Side-chain substitutions in a minibinder designed against deazaflavin-dependent nitroreductase

The target is a bacterial deazaflavin-dependent nitroreductase with the sequence: MANAVWDALDGVREVEITVTGRKTGRQITHPVWFVLDEDSVFLVPVTGSDSQWYKNVRQTPMIEVSANGTALSSSATPITEAGRVEHVVGLFKAKYGADTVESYYPRHDVAVQVPLG

The starting design is a 79-residue minibinder with the sequence: MRRIIREFQLFLLSVSGQGRHQRALRRRDLPEIERAARTLSPRRLARRAIRIGRSFGRAQGAEDEDIDEFERELRRAAR

In silico complex, binder last:
Amino acid sequence: MANAVWDALDGVREVEITVTGRKTGRQITHPVWFVLDEDSVFLVPVTGSDSQWYKNVRQTPMIEVSANGTALSSSATPITEAGRVEHVVGLFKAKYGADTVESYYPRHDVAVQVPLG
Amino acid sequence: MRRIIREFQLFLLSVSGQGRHQRALRRRDLPEIERAARTLSPRRLARRAIRIGRSFGRAQGAEDEDIDEFERELRRAAR
Repeated sequence: MANAVWDALDGVREVEITVTGRKTGRQITHPVWFVLDEDSVFLVPVTGSDSQWYKNVRQTPMIEVSANGTALSSSATPITEAGRVEHVVGLFKAKYGADTVESYYPRHDVAVQVPLG
Repeated sequence: MRRIIREFQLFLLSVSGQGRHQRALRRRDLPEIERAARTLSPRRLARRAIRIGRSFGRAQGAEDEDIDEFERELRRAAR
């Protein structure tokens, strides 16, 4: 399972996540950027703690990450400690470019860890 | 006027994904409201921003409570 997910995400720059609406309970799917590090996928919400999918994940941590016909459901863990968030943002800057990340992410107050297995 | 634009942009970003969603917003919806701001009064601009934001928010799965709060913020900014 984890190896298949690693293979499906190799060279991929954009994945889909599916979360549960915190009021409606319905499934909501968004394209997101991500970084693979160790045994986890790391996400950064565009508007940080104000992002709707982040609020949804805080209430219902089960999240599906999907790409290239492969999907994994896992339990998302918020990252709120400033040093850890800064590290994840650094990984994003390395993958997507520092100028791009600064332009596309107006807030860097949280990140999210999704274990692969 | 600038507060209206800022609140609109932040709301759309808060309900959107990344990648193709951000590219579409930056190419279409965000420039559209900025163009409208050149000719519309603050009240008219806020009304348009509310209409666009409500429709967009619902399509992106935003909760009604968050859409209502956005509308209240826009109306307040237009006063």

All structures and binding outcomes described here are computed rather than measured, and may be mistaken.

The first step makes the binder substitutions Q18N and E63D. Gln18, in a loop, lies against the target's Val32, Trp33, Val46, Tyr104 and Tyr105, hydrogen-bonds to Tyr105, and pairs its backbone with that of the target's Pro31. Glu63, in another loop, hydrogen-bonds to the backbone of the target's Arg22 and Lys23. Predicted association is strongly disfavored relative to the starting design, which remains the baseline. The binder shifts, and Asn18 bonds to the target's Glu14 but loses Val46 and both tyrosines, while Asp63 forms a salt bridge with the target's Arg22. Each side chain is a methylene shorter, so lost reach is a plausible cause.

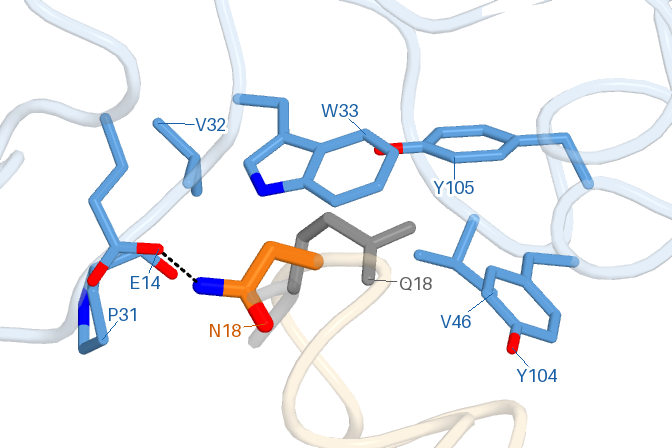
Q18N is shown with target Glu14, Pro31, Val32, Trp33, Val46, Tyr104 and Tyr105, the old side chain in gray, the new in orange and the target's residues in blue. The close-ups each come from a single predicted structure, whose polar contacts are dashed; the discussion ignores those that don't recur across predictions.

The next step pairs S14N with Q18L. Ser14, in the binder's first helix, shares a backbone hydrogen bond with the target's Gln52, and Gln18 occupies the valine and aromatic cluster just described. The expectation is that the pair weakens binding, and it is set aside. Asn14 adds a hydrogen bond to the target's Thr47. Leu18 still reaches both tyrosines, but loses Val32 and the bond to Tyr105, and its backbone pairs with Trp33 instead. A branched side chain may fit poorly here, although Asn14 could share the blame.

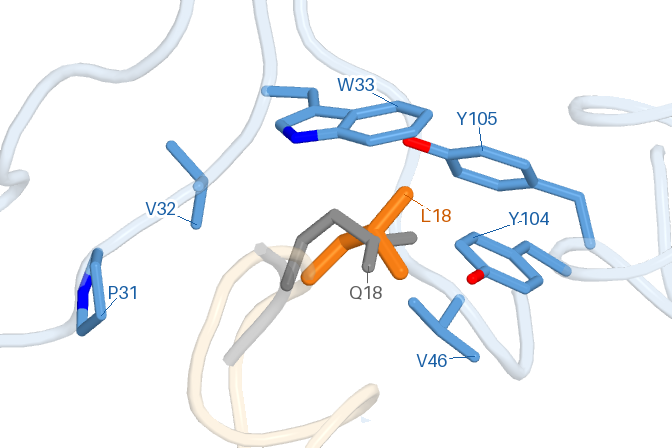
Q18L is shown with target Pro31, Val32, Trp33, Val46, Tyr104 and Tyr105.

Q18Y and E63Y put aromatic rings in both binder loops, replacing the glutamine in the cluster and the glutamate beside the target's Arg22, Lys23 and Thr24. This binder is predicted to stick far worse than the baseline. It cannot be placed reliably on the target, so crowding by the rings is only a conjecture.

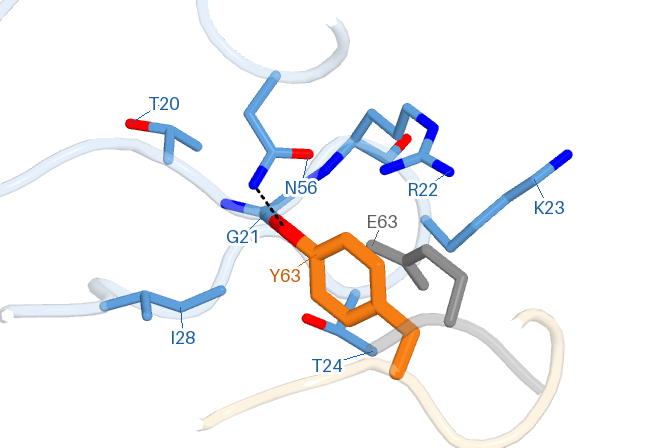
E63Y is shown with target Thr20, Gly21, Arg22, Lys23, Thr24, Ile28 and Asn56.

V15Q and E63W replace the binder's Val15, which rests on the target's Gln52 from the first helix, and the backbone-binding Glu63. Against the baseline, the pair likely loses heavily on binding. No dependable arrangement of the complex emerges. Tryptophan cannot accept hydrogen bonds as a carboxylate does, which may be part of the cost.

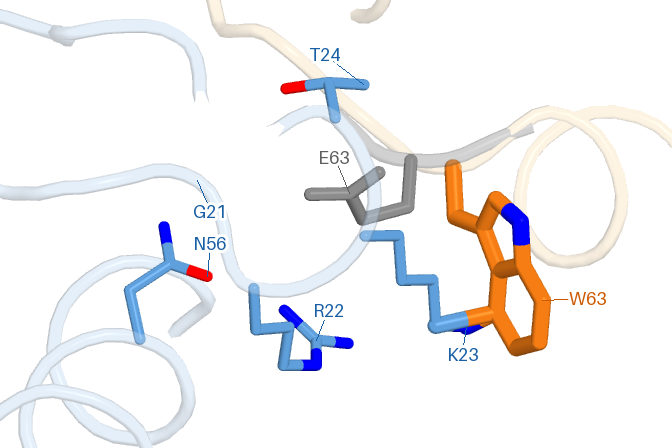
E63W is shown with target Gly21, Arg22, Lys23, Thr24 and Asn56.

L13A and H21I alter the binder's first and second helices, where Leu13 touches the target's Val46 and His21 the target's Pro31. The computed call on binding is a large loss. Ala13 only grazes the target's Val46 and Thr47, and Ile21 makes no lasting contact. The binder's Gln18 also loses its backbone bond and its packing on both valines, suggesting that its flanking residues influence how the loop sits.

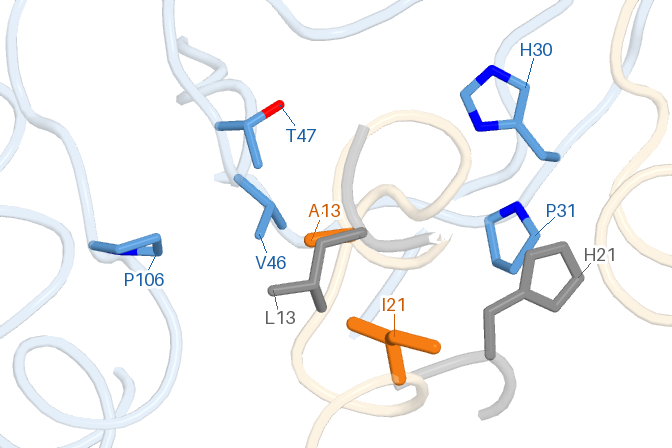
L13A and H21I are shown with target His30, Pro31, Val46, Thr47 and Pro106.

G17Y and R20I replace a loop glycine that skims the target's His30, Pro31 and Val46, and a second-helix arginine that forms salt bridges with the target's Glu14 and Glu16. Their modelled effect is to weaken binding greatly. The binder's placement becomes uncertain. Isoleucine cannot form salt bridges, and tyrosine may deny the loop a shape open to glycine, so either could be responsible.

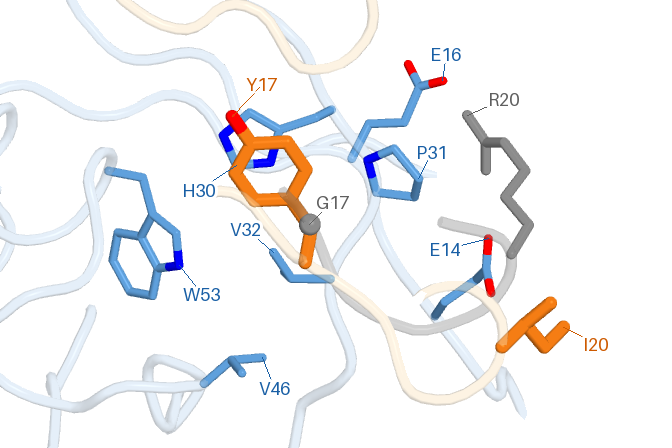
G17Y and R20I are shown with target Glu14, Glu16, His30, Pro31, Val32, Val46 and Trp53.

Still on the starting design, H21I and Q22W change neighbors in the second helix: His21 touches the target's Pro31, and Gln22 the target's Val46 and Tyr104. Association is predicted to be disfavored relative to the baseline. Ile21 finds no steady partner, Trp22 merely brushes the target's Ser103, and the binder's Gln18 loses its backbone bond and part of its packing. Both variants containing H21I thus disturb Gln18, though neither isolates the cause.

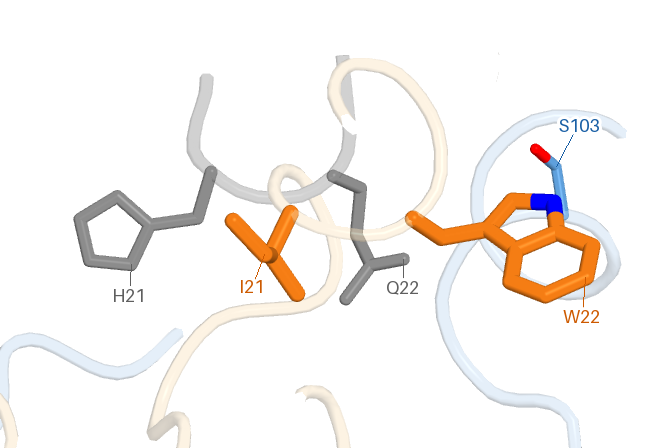
Q22W and H21I are shown with target Ser103, the old binder laid onto the new pose.

H21W and E63Q enlarge the histidine beside the target's Pro31 and neutralize the glutamate beside its Arg22 and Lys23. The forecast is that they weaken binding severely. The complex is too uncertain for contacts to explain this, although an amide would generally hold backbone NH groups less firmly than a carboxylate.

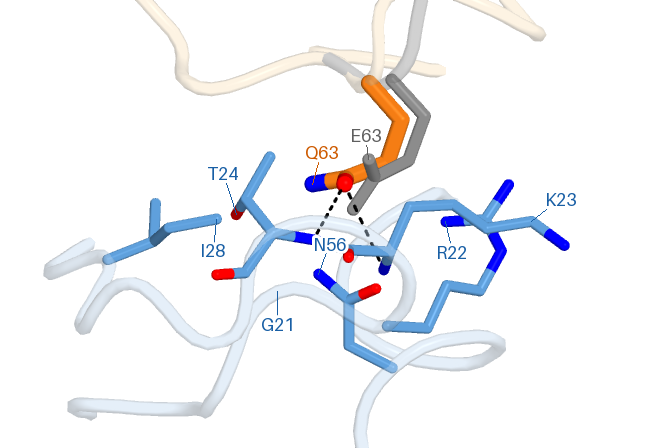
E63Q is shown with target Gly21, Arg22, Lys23, Thr24, Ile28 and Asn56.

V15L and Q18N lengthen the binder residue resting on the target's Gln52 and shorten the one in the cluster. The resulting binder is expected to stick much worse than the baseline. Leu15 keeps its contact, but Asn18 again bonds to the target's Glu14 and gives up Val46 and the tyrosines. As in the first step, the binder's Arg20 loses its salt bridge to the target's Glu16. This recurrence suggests that asparagine is too short for the site.

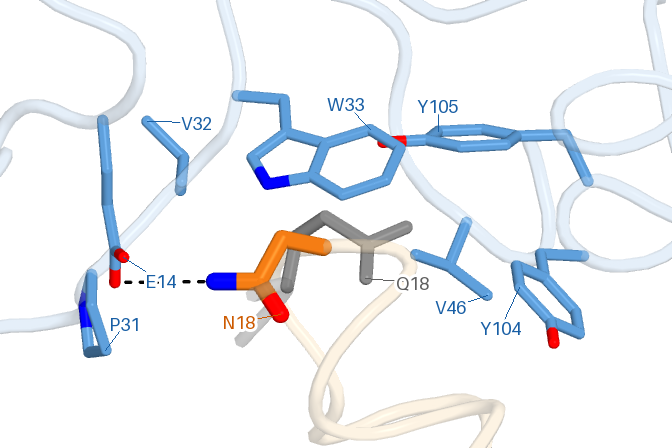
Q18N is shown with target Glu14, Pro31, Val32, Trp33, Val46, Tyr104 and Tyr105.

Q22W and E63N replace the glutamine lying on the target's Val46 and Tyr104 and the glutamate holding its Arg22 and Lys23 backbone. Against the baseline, they likely lose on binding by a wide margin. No trustworthy pose is obtained, leaving added bulk and lost charge as unseparated possibilities.

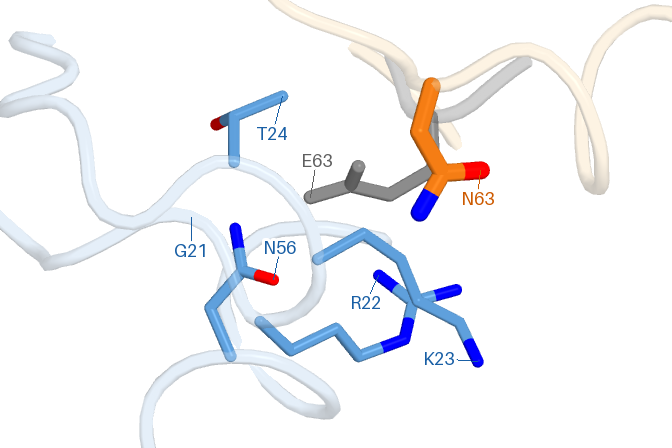
E63N is shown with target Gly21, Arg22, Lys23, Thr24 and Asn56, the variant laid onto the earlier design's pose.

R20K and R26H exchange two arginines in the binder's second helix. Arg20 pairs with the target's Glu14 and Glu16, while the binder's Arg26 bonds to the backbone of the target's Ser103 and leans on Tyr104. The predicted call on binding is a loss. Lys20 keeps the charge but neither salt bridge, and His26 keeps only the Tyr104 contact. Arginine's length and guanidinium group may matter at either position.

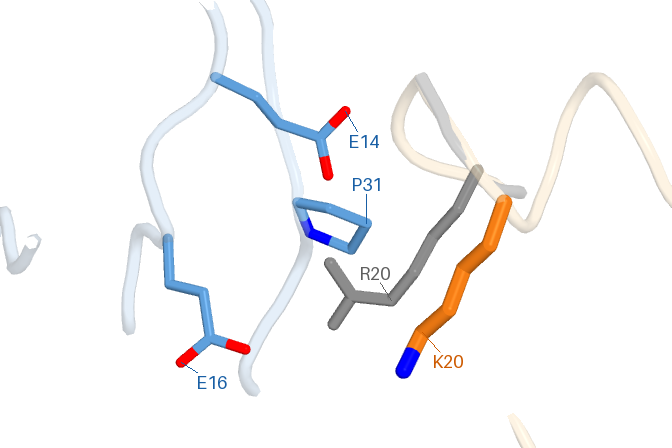
R20K is shown with target Glu14, Glu16 and Pro31.

S14Q and R26F replace the serine paired with the target's Gln52 and the arginine touching its Ser103 and Tyr104. Their computed effect is to weaken binding, so the starting design stays the baseline. Gln14 keeps the backbone bond and adds packing on the target's Thr47. Phe26 rests on Tyr104 but cannot bond to Ser103, a loss that perhaps outweighs the added packing.

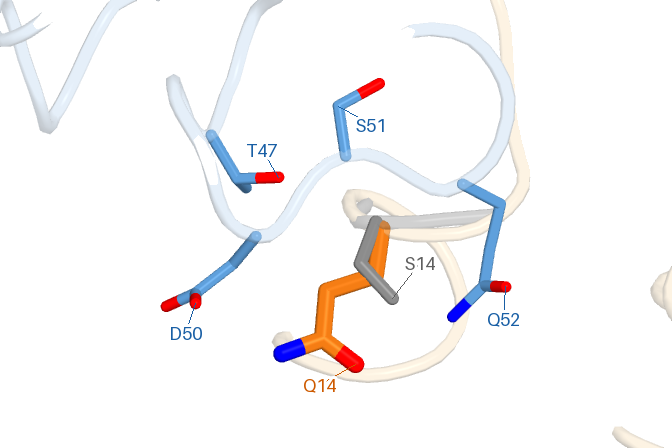
S14Q is shown with target Thr47, Asp50, Ser51 and Gln52.

L13A and Q18M trim the leucine on the target's Val46 and replace the glutamine spanning the cluster. Predicted association is favored over the baseline, and both substitutions are carried forward. Met18 keeps the backbone bond to the target's Pro31 and lies against Val32, Trp33, Tyr104 and Tyr105. Ala13 hardly touches the target, and the binder's Arg20 loses its salt bridge to the target's Glu14. Methionine plausibly offers glutamine's unbranched reach without burying a polar amide, although the two substitutions are not separated.

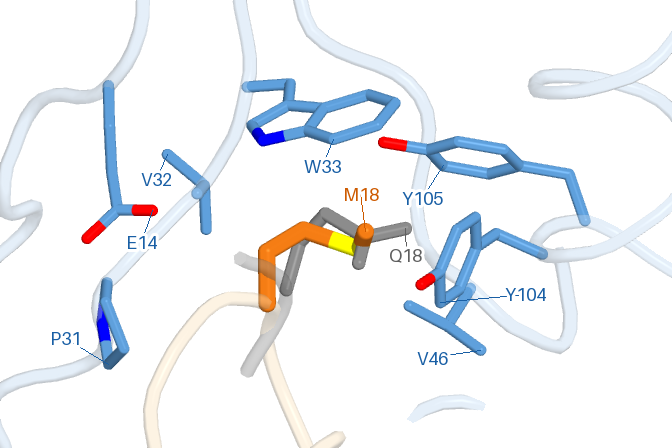
Q18M is shown with target Glu14, Pro31, Val32, Trp33, Val46, Tyr104 and Tyr105.

P31A replaces the binder's own Pro31, a second-helix residue with no stable target contact. The expectation is that it strengthens binding, and it joins the baseline. Ala31 also stays clear of the target, but the interface adjusts: the binder's Leu10 meets the target's Pro106, Met18 reaches the target's Val46, and Gly19 pairs backbones with the target's Pro31. The binder's His21, Gln22 and Arg26 give up contacts. Since proline constrains the backbone and lacks a helical hydrogen-bond donor, the benefit probably comes through the binder's shape.

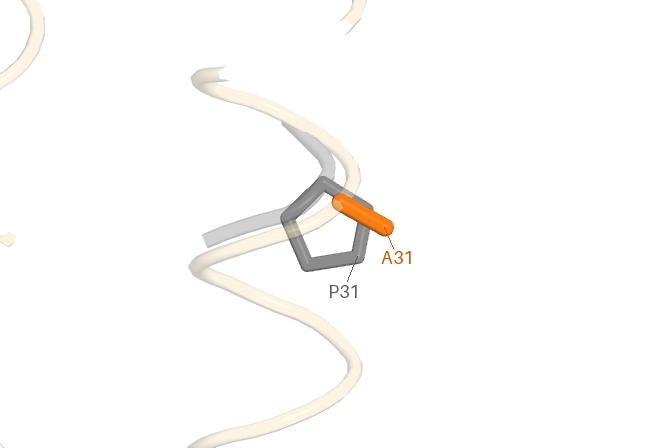
P31A is shown, with no target residue close enough to draw.

H21R is then made alone, at a histidine that no longer touches the target consistently. This binder is predicted to stick about as well as the baseline, which is left unchanged. Arg21 likewise has no regular partner, which may explain the tie, although the binder's Glu63 gains hydrogen bonds to the target's Thr24.

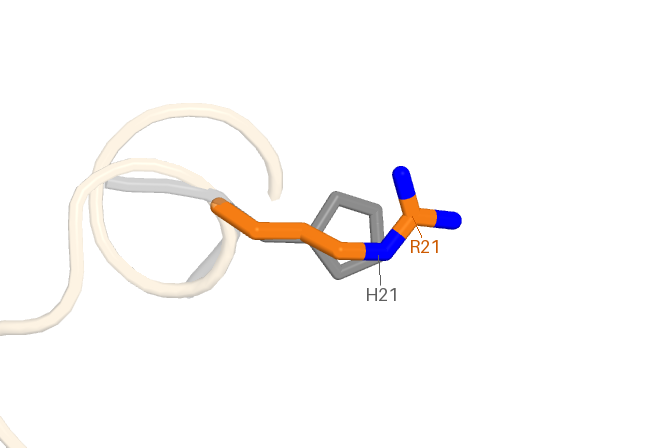
H21R is shown, with no target residue close enough to draw.

L10H and S14L alter the first helix, where Leu10 touches the target's Pro106 and Ser14 now touches its Thr47 as well as Gln52. Against the baseline, the pair likely loses on binding, and it is dropped. His10 moves to the target's Thr47, and Leu14 to its Asp50 while keeping the backbone bond. Giving up a nonpolar contact and setting leucine against a carboxylate could both be costly.

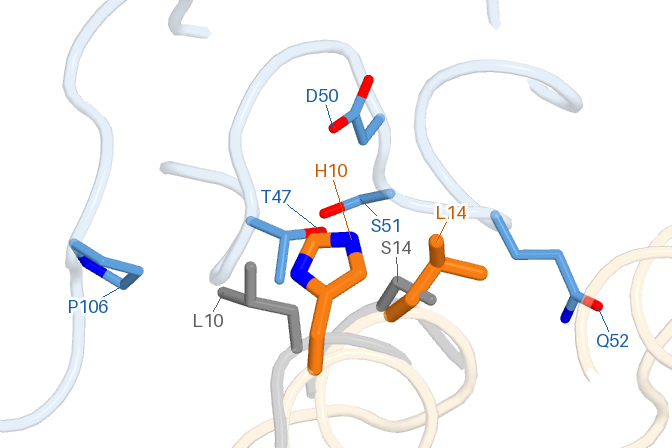
S14L and L10H are shown with target Thr47, Asp50, Ser51, Gln52 and Pro106.

H21R returns together with E69K, in the binder's fourth helix; neither old residue steadily contacts the target. The computed call on binding is a gain, and both enter the baseline. Neither new residue holds the target directly, but the binder's Glu63 now bonds to and packs against the target's Thr24. H21R alone gave those bonds without benefit, which points to E69K, by itself or with Arg21. The contacts do not readily explain why, though lysine might ease repulsion near the binder's Glu65 and Asp66.

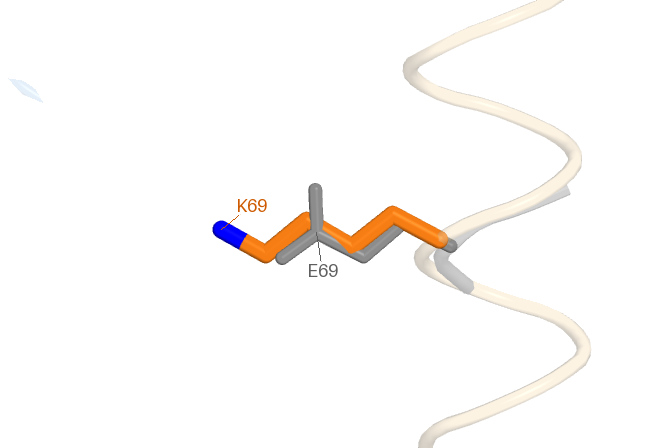
E69K is shown, with no target residue close enough to draw.

M18V shortens the binder side chain lying against the target's Val32, Trp33, Val46, Tyr104 and Tyr105. Its modelled effect is to weaken binding greatly, and methionine is retained. Val18 keeps the other contacts but misses Tyr104, and the binder's Gln22 and Arg27 lose hydrogen bonds to the target's His30 and Tyr104, respectively. This isolated substitution suggests that nonpolar character is insufficient without reach.

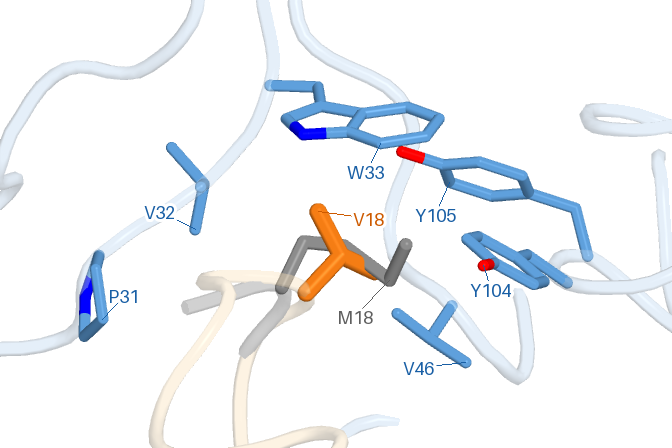
M18V is shown with target Pro31, Val32, Trp33, Val46, Tyr104 and Tyr105.

The best design overall carries L13A, Q18M, H21R, P31A and E69K, and is predicted to bind far better than the start, with a confidently modelled interface. Its sequence is: MRRIIREFQLFLASVSGMGRRQRALRRRDLAEIERAARTLSPRRLARRAIRIGRSFGRAQGAEDEDIDKFERELRRAAR

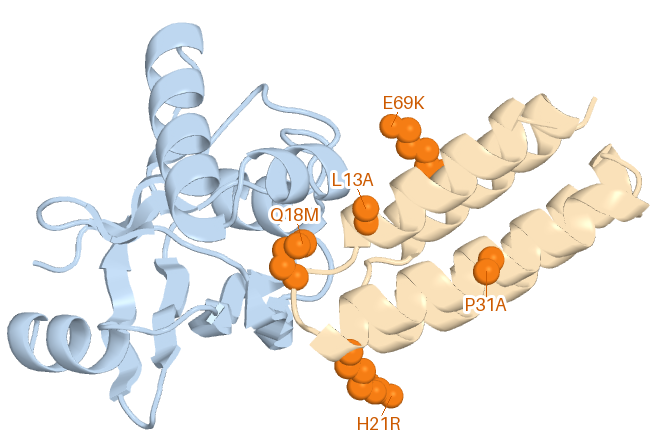
The whole final complex is shown with the target in pale blue, the binder in pale orange and the side chains that differ from the start as orange spheres.

The predictions favor a long, unbranched side chain at binder position 18, best met here by methionine, spanning the target's Val32, Trp33, Val46, Tyr104 and Tyr105 while the backbones of Met18 and Gly19 bond to the target's Pro31. Around this anchor, they favor a nonpolar Leu10 on the target's Pro106, a small Ser14 beside its Thr47 and Gln52, and long polar side chains, with Gln22 bonding to the target's His30 and Arg23 and Arg27 to its Tyr104.

A second, acidic patch on the binder meets the target's basic surface. Glu63 holds the target's backbone from Arg22 to Thr24 and pairs with the target's Arg26, while Glu65 pairs with the target's Lys23 and Asp66 with its Arg22 and Lys55. Away from the interface, the predictions prefer alanine to proline at binder position 31 and, alongside Arg21, lysine at 69. They disfavor short, branched or aromatic residues at 18, larger residues at 14, tryptophan at 22 and replacement of Arg20 or Glu63, although all of these cautions except that against Val18 rest on paired substitutions.